# Designing a nanobody against a Microbacteriaceae thioesterase

Target thioesterase: MNNGAYLANLDHARQELVVRTGLWKRMRDAGMYPVVGAQTIAYRKSLKLGQRYVIESRFLGLDDRAAYLEQRFVVDGEVFARAYVQGRFLYDRGGTVPMDELSRVSGMDPATHPIPAWLHDWAAQIRLPGTRTPTPSTWD

Starting nanobody, numbered sequentially along the chain: EVQLVESGGGLVQAGGSLGLSCSASGLTVSDYVTGWYRQAPGKQREFVARIYFDGHTIYADTVKGRFTISRDNAKNTVYLQMNSLKPEDTAVYYCSSFRYFGPIYWGQGTLVTVSS

Predicted structure:
Amino acid sequence: MNNGAYLANLDHARQELVVRTGLWKRMRDAGMYPVVGAQTIAYRKSLKLGQRYVIESRFLGLDDRAAYLEQRFVVDGEVFARAYVQGRFLYDRGGTVPMDELSRVSGMDPATHPIPAWLHDWAAQIRLPGTRTPTPSTWD
Amino acid sequence: EVQLVESGGGLVQAGGSLGLSCSASGLTVSDYVTGWYRQAPGKQREFVARIYFDGHTIYADTVKGRFTISRDNAKNTVYLQMNSLKPEDTAVYYCSSFRYFGPIYWGQGTLVTVSS
């Protein structure tokens, strides 16, 4: 399985989770939708052509800007790949959704549903400037 | 590769009707949330209509009662029927599809011009 196929399968699995939990209806009614802001994936073992696997997905929690999910490719109970996904929320009419609204819609709260400290550090390190801030391509 | 291709734009008189189509390839529209946005010259892009994978629809207040979004799963196509058109409806209309916590796909747009 190539790297693009891993990401595509993870996208599908995240929507299945959101549908199963009913979260998609709450977001729809609140006029908001989530997009991927960033993600990381680590590959441990290659999936072979025709190999059966499952994707395990769970919500990890919130920080002040985003929701976070963990996803795993699993074969016979063994982790073959693992991903962490940062989801950002946008209004249908434009603009970023504030944390109070995310907490109300998701039923999750950064204080009671914190993310691991290393994930906070990762999010801070990989964050790109907003599109209104010039970000020229240079090597330091 | 995912592609969304809009068609059906053109010039129409105020009070007239026009139907837009969004043909999808590389995705199955019944598994996606698909909608229409529009952008008039010098203005911000605004939401028009959306159809959810369960068939539920929502509309901007400015188009309610005049526009209808629908989906044909067999043709993998989403439609926007626009009736009682006004000069203010003049814009480039974009089709957009997404899955929750996934990338957003956009079409190239189709121009609708409503003359008075």
């Amino acid at each position: 399985m190539n790297n693009g196929a891993y990401l595509a399968n993870l996208d599908h699995a995240r929507q299945e989770l959101v549908v199963r939990t009913g979260l998609w209806k709450r977001m729809r009614d609140a006029g908001m939708y989530p997009v991927v802001g960033a993600q990381t994936i680590a590959y441990r073992k290659s999936l072979k052509l025709g190999q059966r696997y499952v994707i395990e997905s769970r919500f990890l929690g919130l920080d002040d800007r985003a929701a976070y999910l963990e996803q795993r490719f699993v074969v016979d109970g063994e982790v073959f790949a693992r991903a962490y996904v940062q989801g950002r929320f946008l209004y249908d009419r434009g603009g970023t959704v504030p944390m109070d609204e995310l907490s109300r819609v998701s039923g999750m709260d950064p204080a009671t549903h914190p993310i691991p400290a290393w994930l906070h550090d990762w999010a801070a390190q990989i964050r790109l400037p907003g599109t209104r801030t010039p970000t020229p391509s240079t090597w330091d | 590769e995912v592609q969304l291709v809009e068609s059906g734009g053109g010039l129409v008189q105020a009070g007239g009707s026009l139907g837009l189509s969004c043909s999808a390839s590389g995705l199955t529209v019944s598994d996606y949330v698909t909608g229409w946005y529009r952008q008039a010259p010098g203005k911000q892009r605004e939401f028009v209509a959306r159809i959810y994978f369960d068939g539920h629809t929502i509309y901007a207040d400015t188009v309610k009662g005049r526009f209808t979004i629908s989906r044909d799963n067999a043709k993998n196509t989403v439609y926007l029927q626009m009736n009682s058109l006004k000069p203010e409806d003049t814009a480039v209309y974009y089709c957009s599809s997404f899955r929750y916590f996934g990338p957003i796909y956009w079409g190239q747009g189709t121009l609708v011009t409503v003359s008075s």

All structures here come from modelling, and the effects on binding are predicted from those models, not measured.

## Round 1: Arg99 to Tyr, Gly102 to Arg

Would the nanobody bind better or worse with these two CDR3 substitutions? Far worse, by prediction. Arg99 hydrogen-bonds to the target's His12 and lies against Gln15, while Gly102 grazes the target's Asp11, Arg14 and Pro34 through Val36. The variant yields no reliable complex. Arginine may be too bulky for the glycine's space, but neither substitution is tested alone.

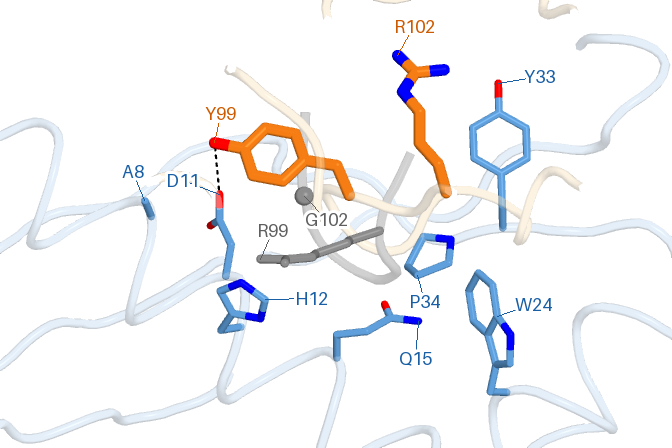
Arg99 to Tyr and Gly102 to Arg near the target's Asp11, His12 and Gln15, with old side chains gray, new ones orange and target residues blue. In every panel, a dashed line is a polar contact in that particular model; some don't hold up in repeat predictions, and the text doesn't count them.

## Round 2: Arg99 to Thr

What is the predicted effect of Arg99 to Thr? Negative. Threonine still touches the target's Gln15 but no longer reaches His12, and the nanobody's Asp31 loses its backbone hydrogen bond to Gln15. Threonine is probably too short to cover this stretch of helix.

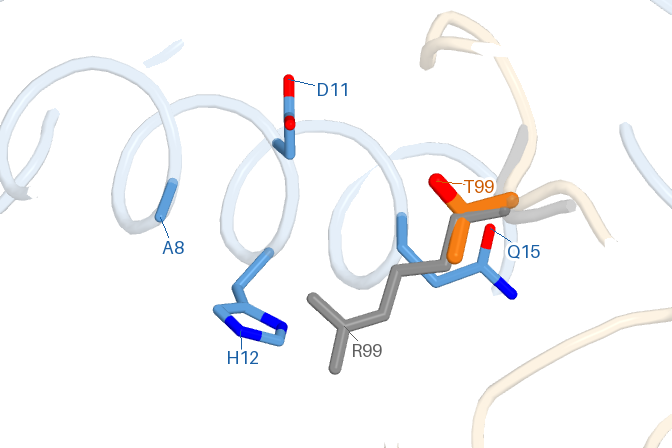
Arg99 to Thr beside the target's Asp11, His12 and Gln15.

## Round 3: Tyr52 to Phe, Phe101 to Tyr

Is predicted binding impaired by this pair? Yes, severely, and no dependable pose emerges. Tyr52, in CDR2, rests on the target's Trp24 and Arg28. Phe101, in CDR3, fills a largely hydrophobic pocket formed by the target's Arg14, Val18, Pro34, Phe59, Leu69, Gly87 and Phe89. An added hydroxyl could be hard to bury there, though removing the one at 52 may also matter.

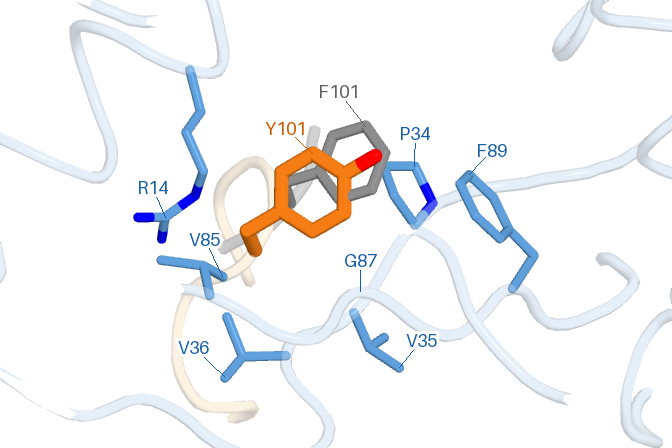
Phe101 to Tyr among the target's Arg14, Pro34, Gly87 and Phe89.

## Round 4: Arg99 to Leu, Tyr100 to Leu

In deciding what to keep, should we expect this CDR3 variant to bind worse than the best design so far? No, it is predicted to bind better, and both leucines are carried forward. Leu99 gives up the hydrogen bond to the target's His12 but packs along Asp11, His12 and Gln15, so nonpolar coverage seems to serve here. Leu100 retains the backbone hydrogen bond to the target's Gln15 and contact with Trp24 and Pro34, leaving Val18 and Met27. The nanobody's Arg50 and Ile58 also settle against the target's Tyr33 and Asp92, respectively. The credit belongs to the pair.

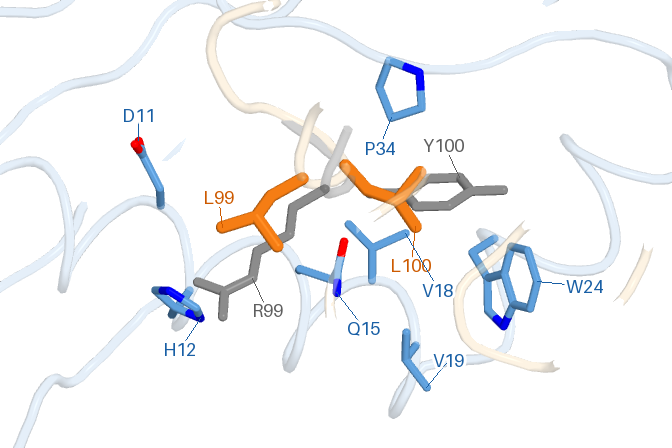
Arg99 to Leu and Tyr100 to Leu with the target's His12, Gln15, Trp24 and Pro34.

## Round 5: Tyr59 to Pro

How does Tyr59 to Pro, in CDR2, alter the modelled interaction? It leaves the strength about the same, and Tyr59 stays. Neither residue makes lasting contact with the target, which probably explains the tolerance. Neighbouring Ile58 merely shifts from the target's Asp92 to Arg28.

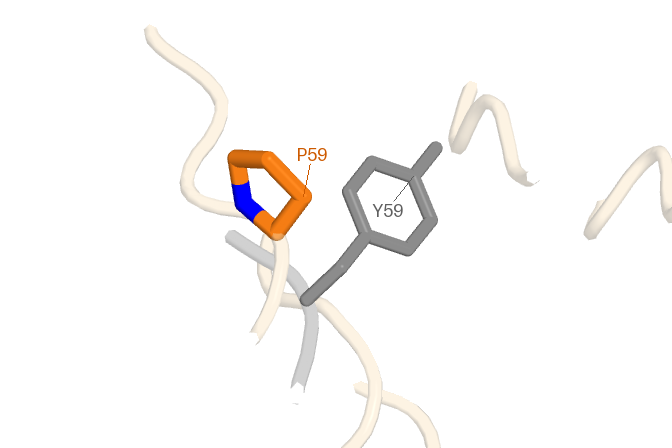
Tyr59 to Pro, with no target residue near enough to draw.

## Round 6: Tyr52 to Arg, Phe98 to Ser

Does this pair strengthen predicted binding? No, it gets much weaker. Arg52 keeps the tyrosine's contacts and adds a salt bridge to the target's Asp92, but brings positive charge close to the target's Arg28. In CDR3, Ser98 only brushes the target's Tyr33, where phenylalanine packed. Repulsion and lost aromatic packing plausibly outweigh the gains, which include new contacts with the target's Arg93.

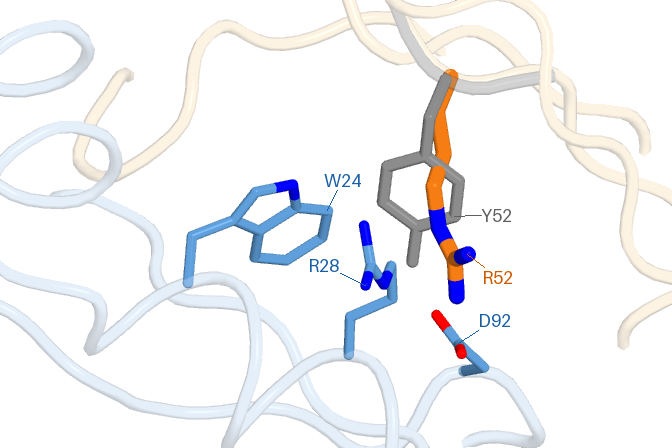
Tyr52 to Arg among the target's Trp24, Arg28 and Asp92.

## Round 7: Phe53 to Ser, Leu99 to Ile

Would binding be better or worse with these substitutions? Much worse, the model suggests. Phe53, in CDR2, covers the target's Gln15, Val19 and Trp24, whereas serine hardly reaches even Gln15. Ile99 keeps leucine's partners, so uncovering that greasy patch is the likelier cause.

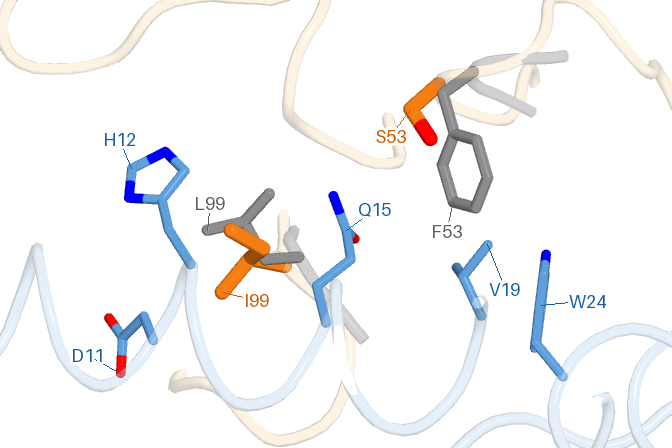
Phe53 to Ser and Leu99 to Ile with the target's His12, Gln15, Val19 and Trp24.

## Round 8: Ile58 to Ser, Tyr59 to Glu, Leu99 to Ile

What is the computed effect of this trio on binding? Negative. In CDR2, Ser58 nearly lets go of the target's Asp92, and Glu59 stays clear of the interface. Ile99 again keeps leucine's contacts. Thinner packing at 58 may contribute, but the three effects cannot be separated.

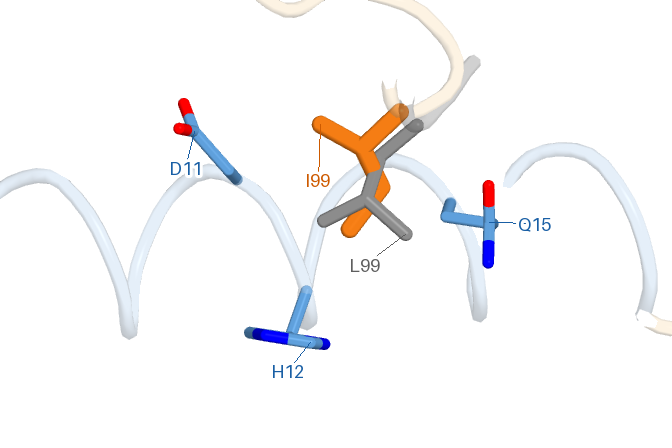
Leu99 to Ile beside the target's Asp11, His12 and Gln15.

## Round 9: Leu99 to Phe, Phe101 to Arg

Is binding expected to suffer from these CDR3 substitutions? Yes, heavily, with no trustworthy complex found. Position 99 gains bulk against the target's helix, and the ring that filled the pocket by the target's Val18, Leu69 and Phe89 gives way to a charge. Burying that charge is the more plausible problem.

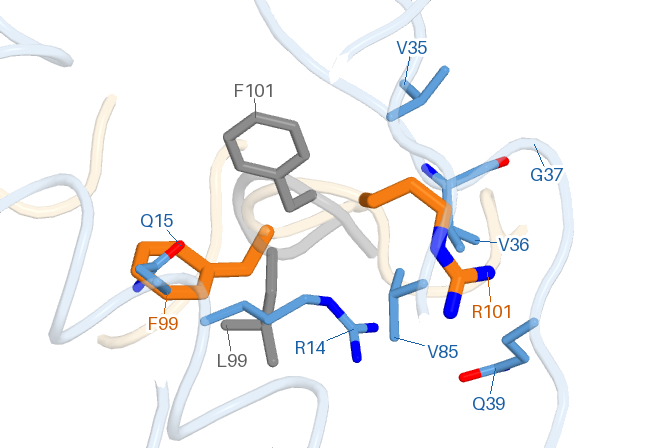
Leu99 to Phe and Phe101 to Arg, laid onto the earlier design's pose near the target's Arg14, Gln15 and Val36.

## Round 10: Phe53 to Leu, Ile58 to Val, Leu99 to Phe

Should this variant bind worse than the best design so far? Yes, far worse in the prediction. Leu53 holds the target's Gln15 but loses Val19 and Trp24, and Val58 scarcely meets the target's Asp92. Phe99 keeps leucine's partners. The losses at 53 resemble those with serine, suggesting that hydrophobicity without the ring's reach is insufficient.

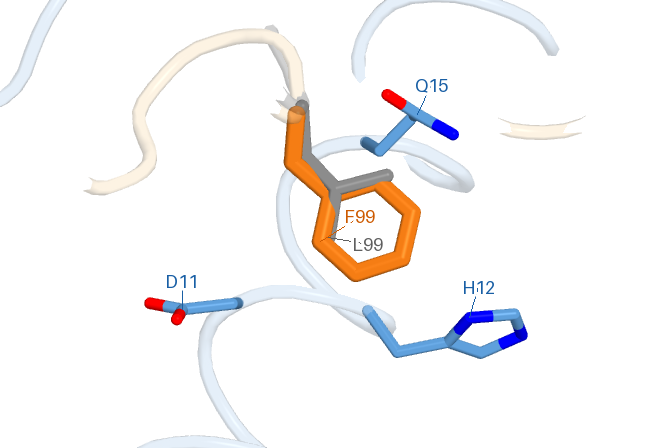
Leu99 to Phe against the target's Asp11, His12 and Gln15.

## Round 11: Ile58 to Val

How does Ile58 to Val alone alter the interaction? The predicted interaction is enhanced, and Val58 is kept. Like isoleucine, it packs against the target's Asp92. The nanobody's Tyr52 leaves the target's Arg28 to lie on Tyr33 and hydrogen-bond to Asp92, while Arg50 gains a hydrogen bond to Tyr33. The smaller side chain may let CDR2 settle more snugly. The previous round's loss therefore probably came from its other substitutions.

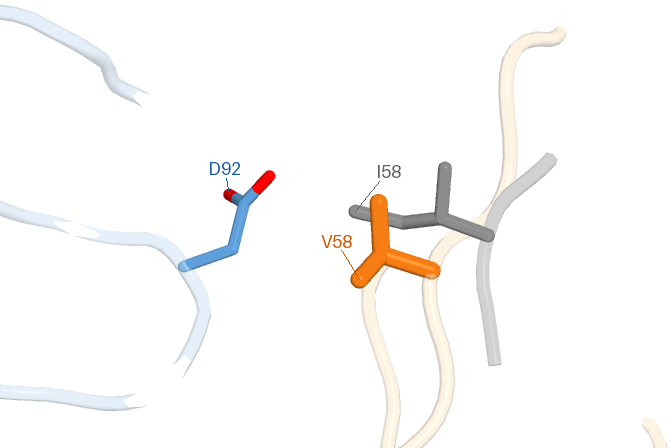
Ile58 to Val next to the target's Asp92.

## Round 12: Phe101 to Glu, Gly102 to Ala, Ile104 to Thr

Do these CDR3 substitutions strengthen binding? No, it is predicted to be far weaker, and the model finds no convincing pose. Beforehand, Phe101 fills its pocket, Gly102 shares a backbone hydrogen bond with the target's Val36, and Ile104 rests on the target's Val35. All three are disturbed, but a carboxylate in the nonpolar pocket is the chief suspect.

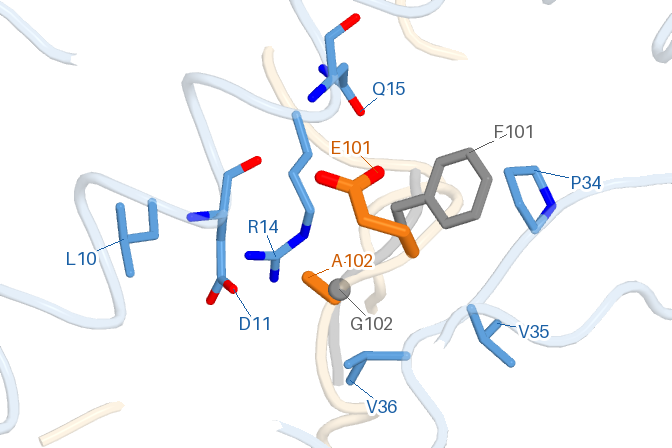
Phe101 to Glu and Gly102 to Ala, laid onto the earlier design's pose near the target's Arg14, Pro34 and Val36.

## Round 13: Phe98 to Ala, Pro103 to Gln, Tyr105 to Lys

After these three CDR3 substitutions, would the nanobody hold its target more tightly or less? Less tightly, by the model's estimate. Ala98 abandons the target's Tyr33 and Val35. Gln103 trades proline's packing on the target's Val36 for a backbone hydrogen bond to Asp11, and Lys105 loses tyrosine's faint touch on Asp11. The nanobody's Phe101 also loses its backbone bond to the target's Pro34 and its contact with Phe89, so the loop seems less well seated.

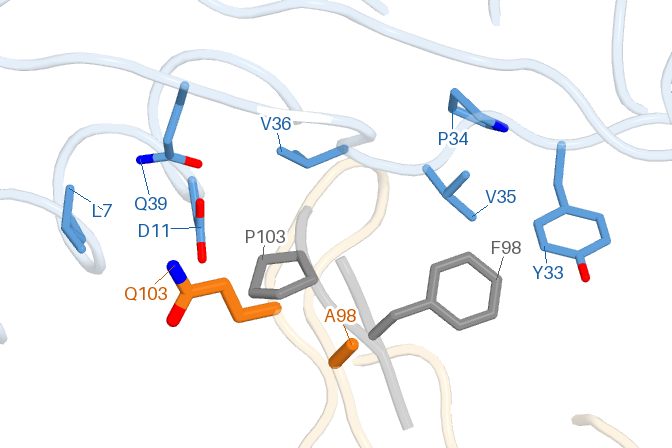
Phe98 to Ala and Pro103 to Gln with the target's Asp11, Tyr33, Val35 and Val36.

## Round 14: Phe53 to Ile, Phe98 to Ser

What should this pair's effect on binding be? Negative, and strongly so, with no credible complex predicted. The nanobody loses one ring from the target's Gln15, Val19 and Trp24, and another from Tyr33 and Val35. Smaller side chains probably cannot cover these patches, though each loss's share is unknown.

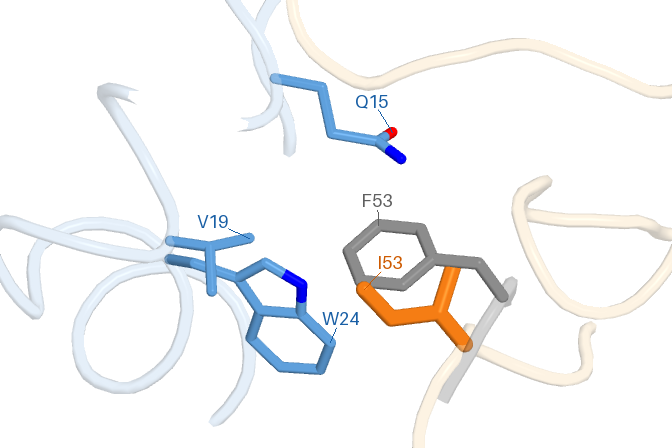
Phe53 to Ile near the target's Gln15, Val19 and Trp24.

## Round 15: Leu100 to Phe, Gly102 to Ser, Ile104 to Pro

Is predicted binding impaired by these CDR3 substitutions? Not at all: it is enhanced, and all three are kept. Phe100 preserves leucine's contacts and adds the target's Val18. Ser102 exchanges the backbone bond with the target's Val36 for hydrogen bonds to Asp11 and Arg14, charged partners that suit a small hydroxyl. Pro104 gives up the target's Val35. The gains at 100 and 102 plausibly outweigh that loss, but none is isolated.

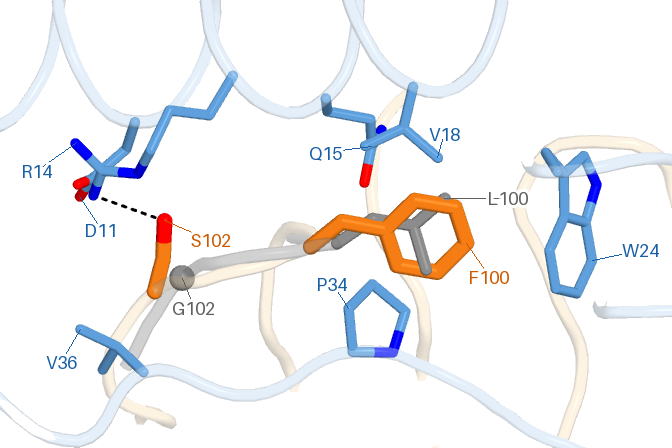
Leu100 to Phe and Gly102 to Ser with the target's Asp11, Arg14, Val18 and Trp24.

## What this target wants from a binder

The best design overall carries Ile58 to Val, Arg99 to Leu, Tyr100 to Phe, Gly102 to Ser and Ile104 to Pro. It is predicted to bind far better than the start, through a confidently modelled interface.

Its sequence: EVQLVESGGGLVQAGGSLGLSCSASGLTVSDYVTGWYRQAPGKQREFVARIYFDGHTVYADTVKGRFTISRDNAKNTVYLQMNSLKPEDTAVYYCSSFLFFSPPYWGQGTLVTVSS

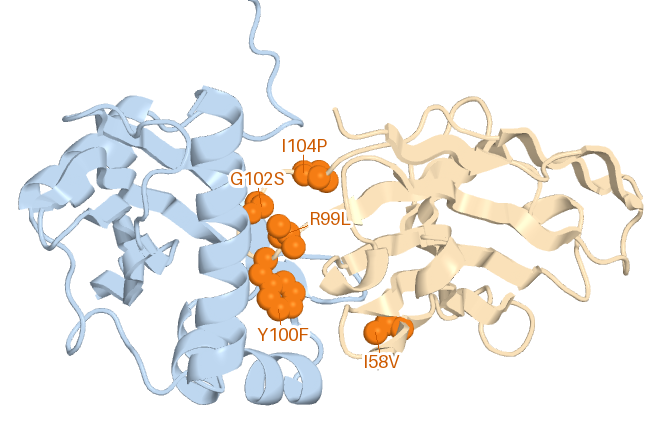
The final complex, with the target pale blue, the nanobody pale orange and side chains that differ from the start as orange spheres.

In CDR3, the predictions favor Phe101 in the hydrophobic pocket, with its backbone bonded to the target's Arg14 and Pro34. Around it they favor leucine at 99 along the target's helix, phenylalanine at 100 against the target's Val18 and Trp24, serine at 102 by the target's Asp11 and Arg14, and Phe98 on the target's Tyr33. In CDR2, they favor Phe53 over the target's Val19 and Trp24, with Arg50, Tyr52 and a compact Val58 meeting the target's Asp92, and Asp54 pairing with the target's Arg28.

They disfavor shortening 99 to threonine. They also argue against a hydroxyl or charge at 101, smaller residues at 53 or 98, and arginine at 52 or 102, although each of these appears only alongside other substitutions.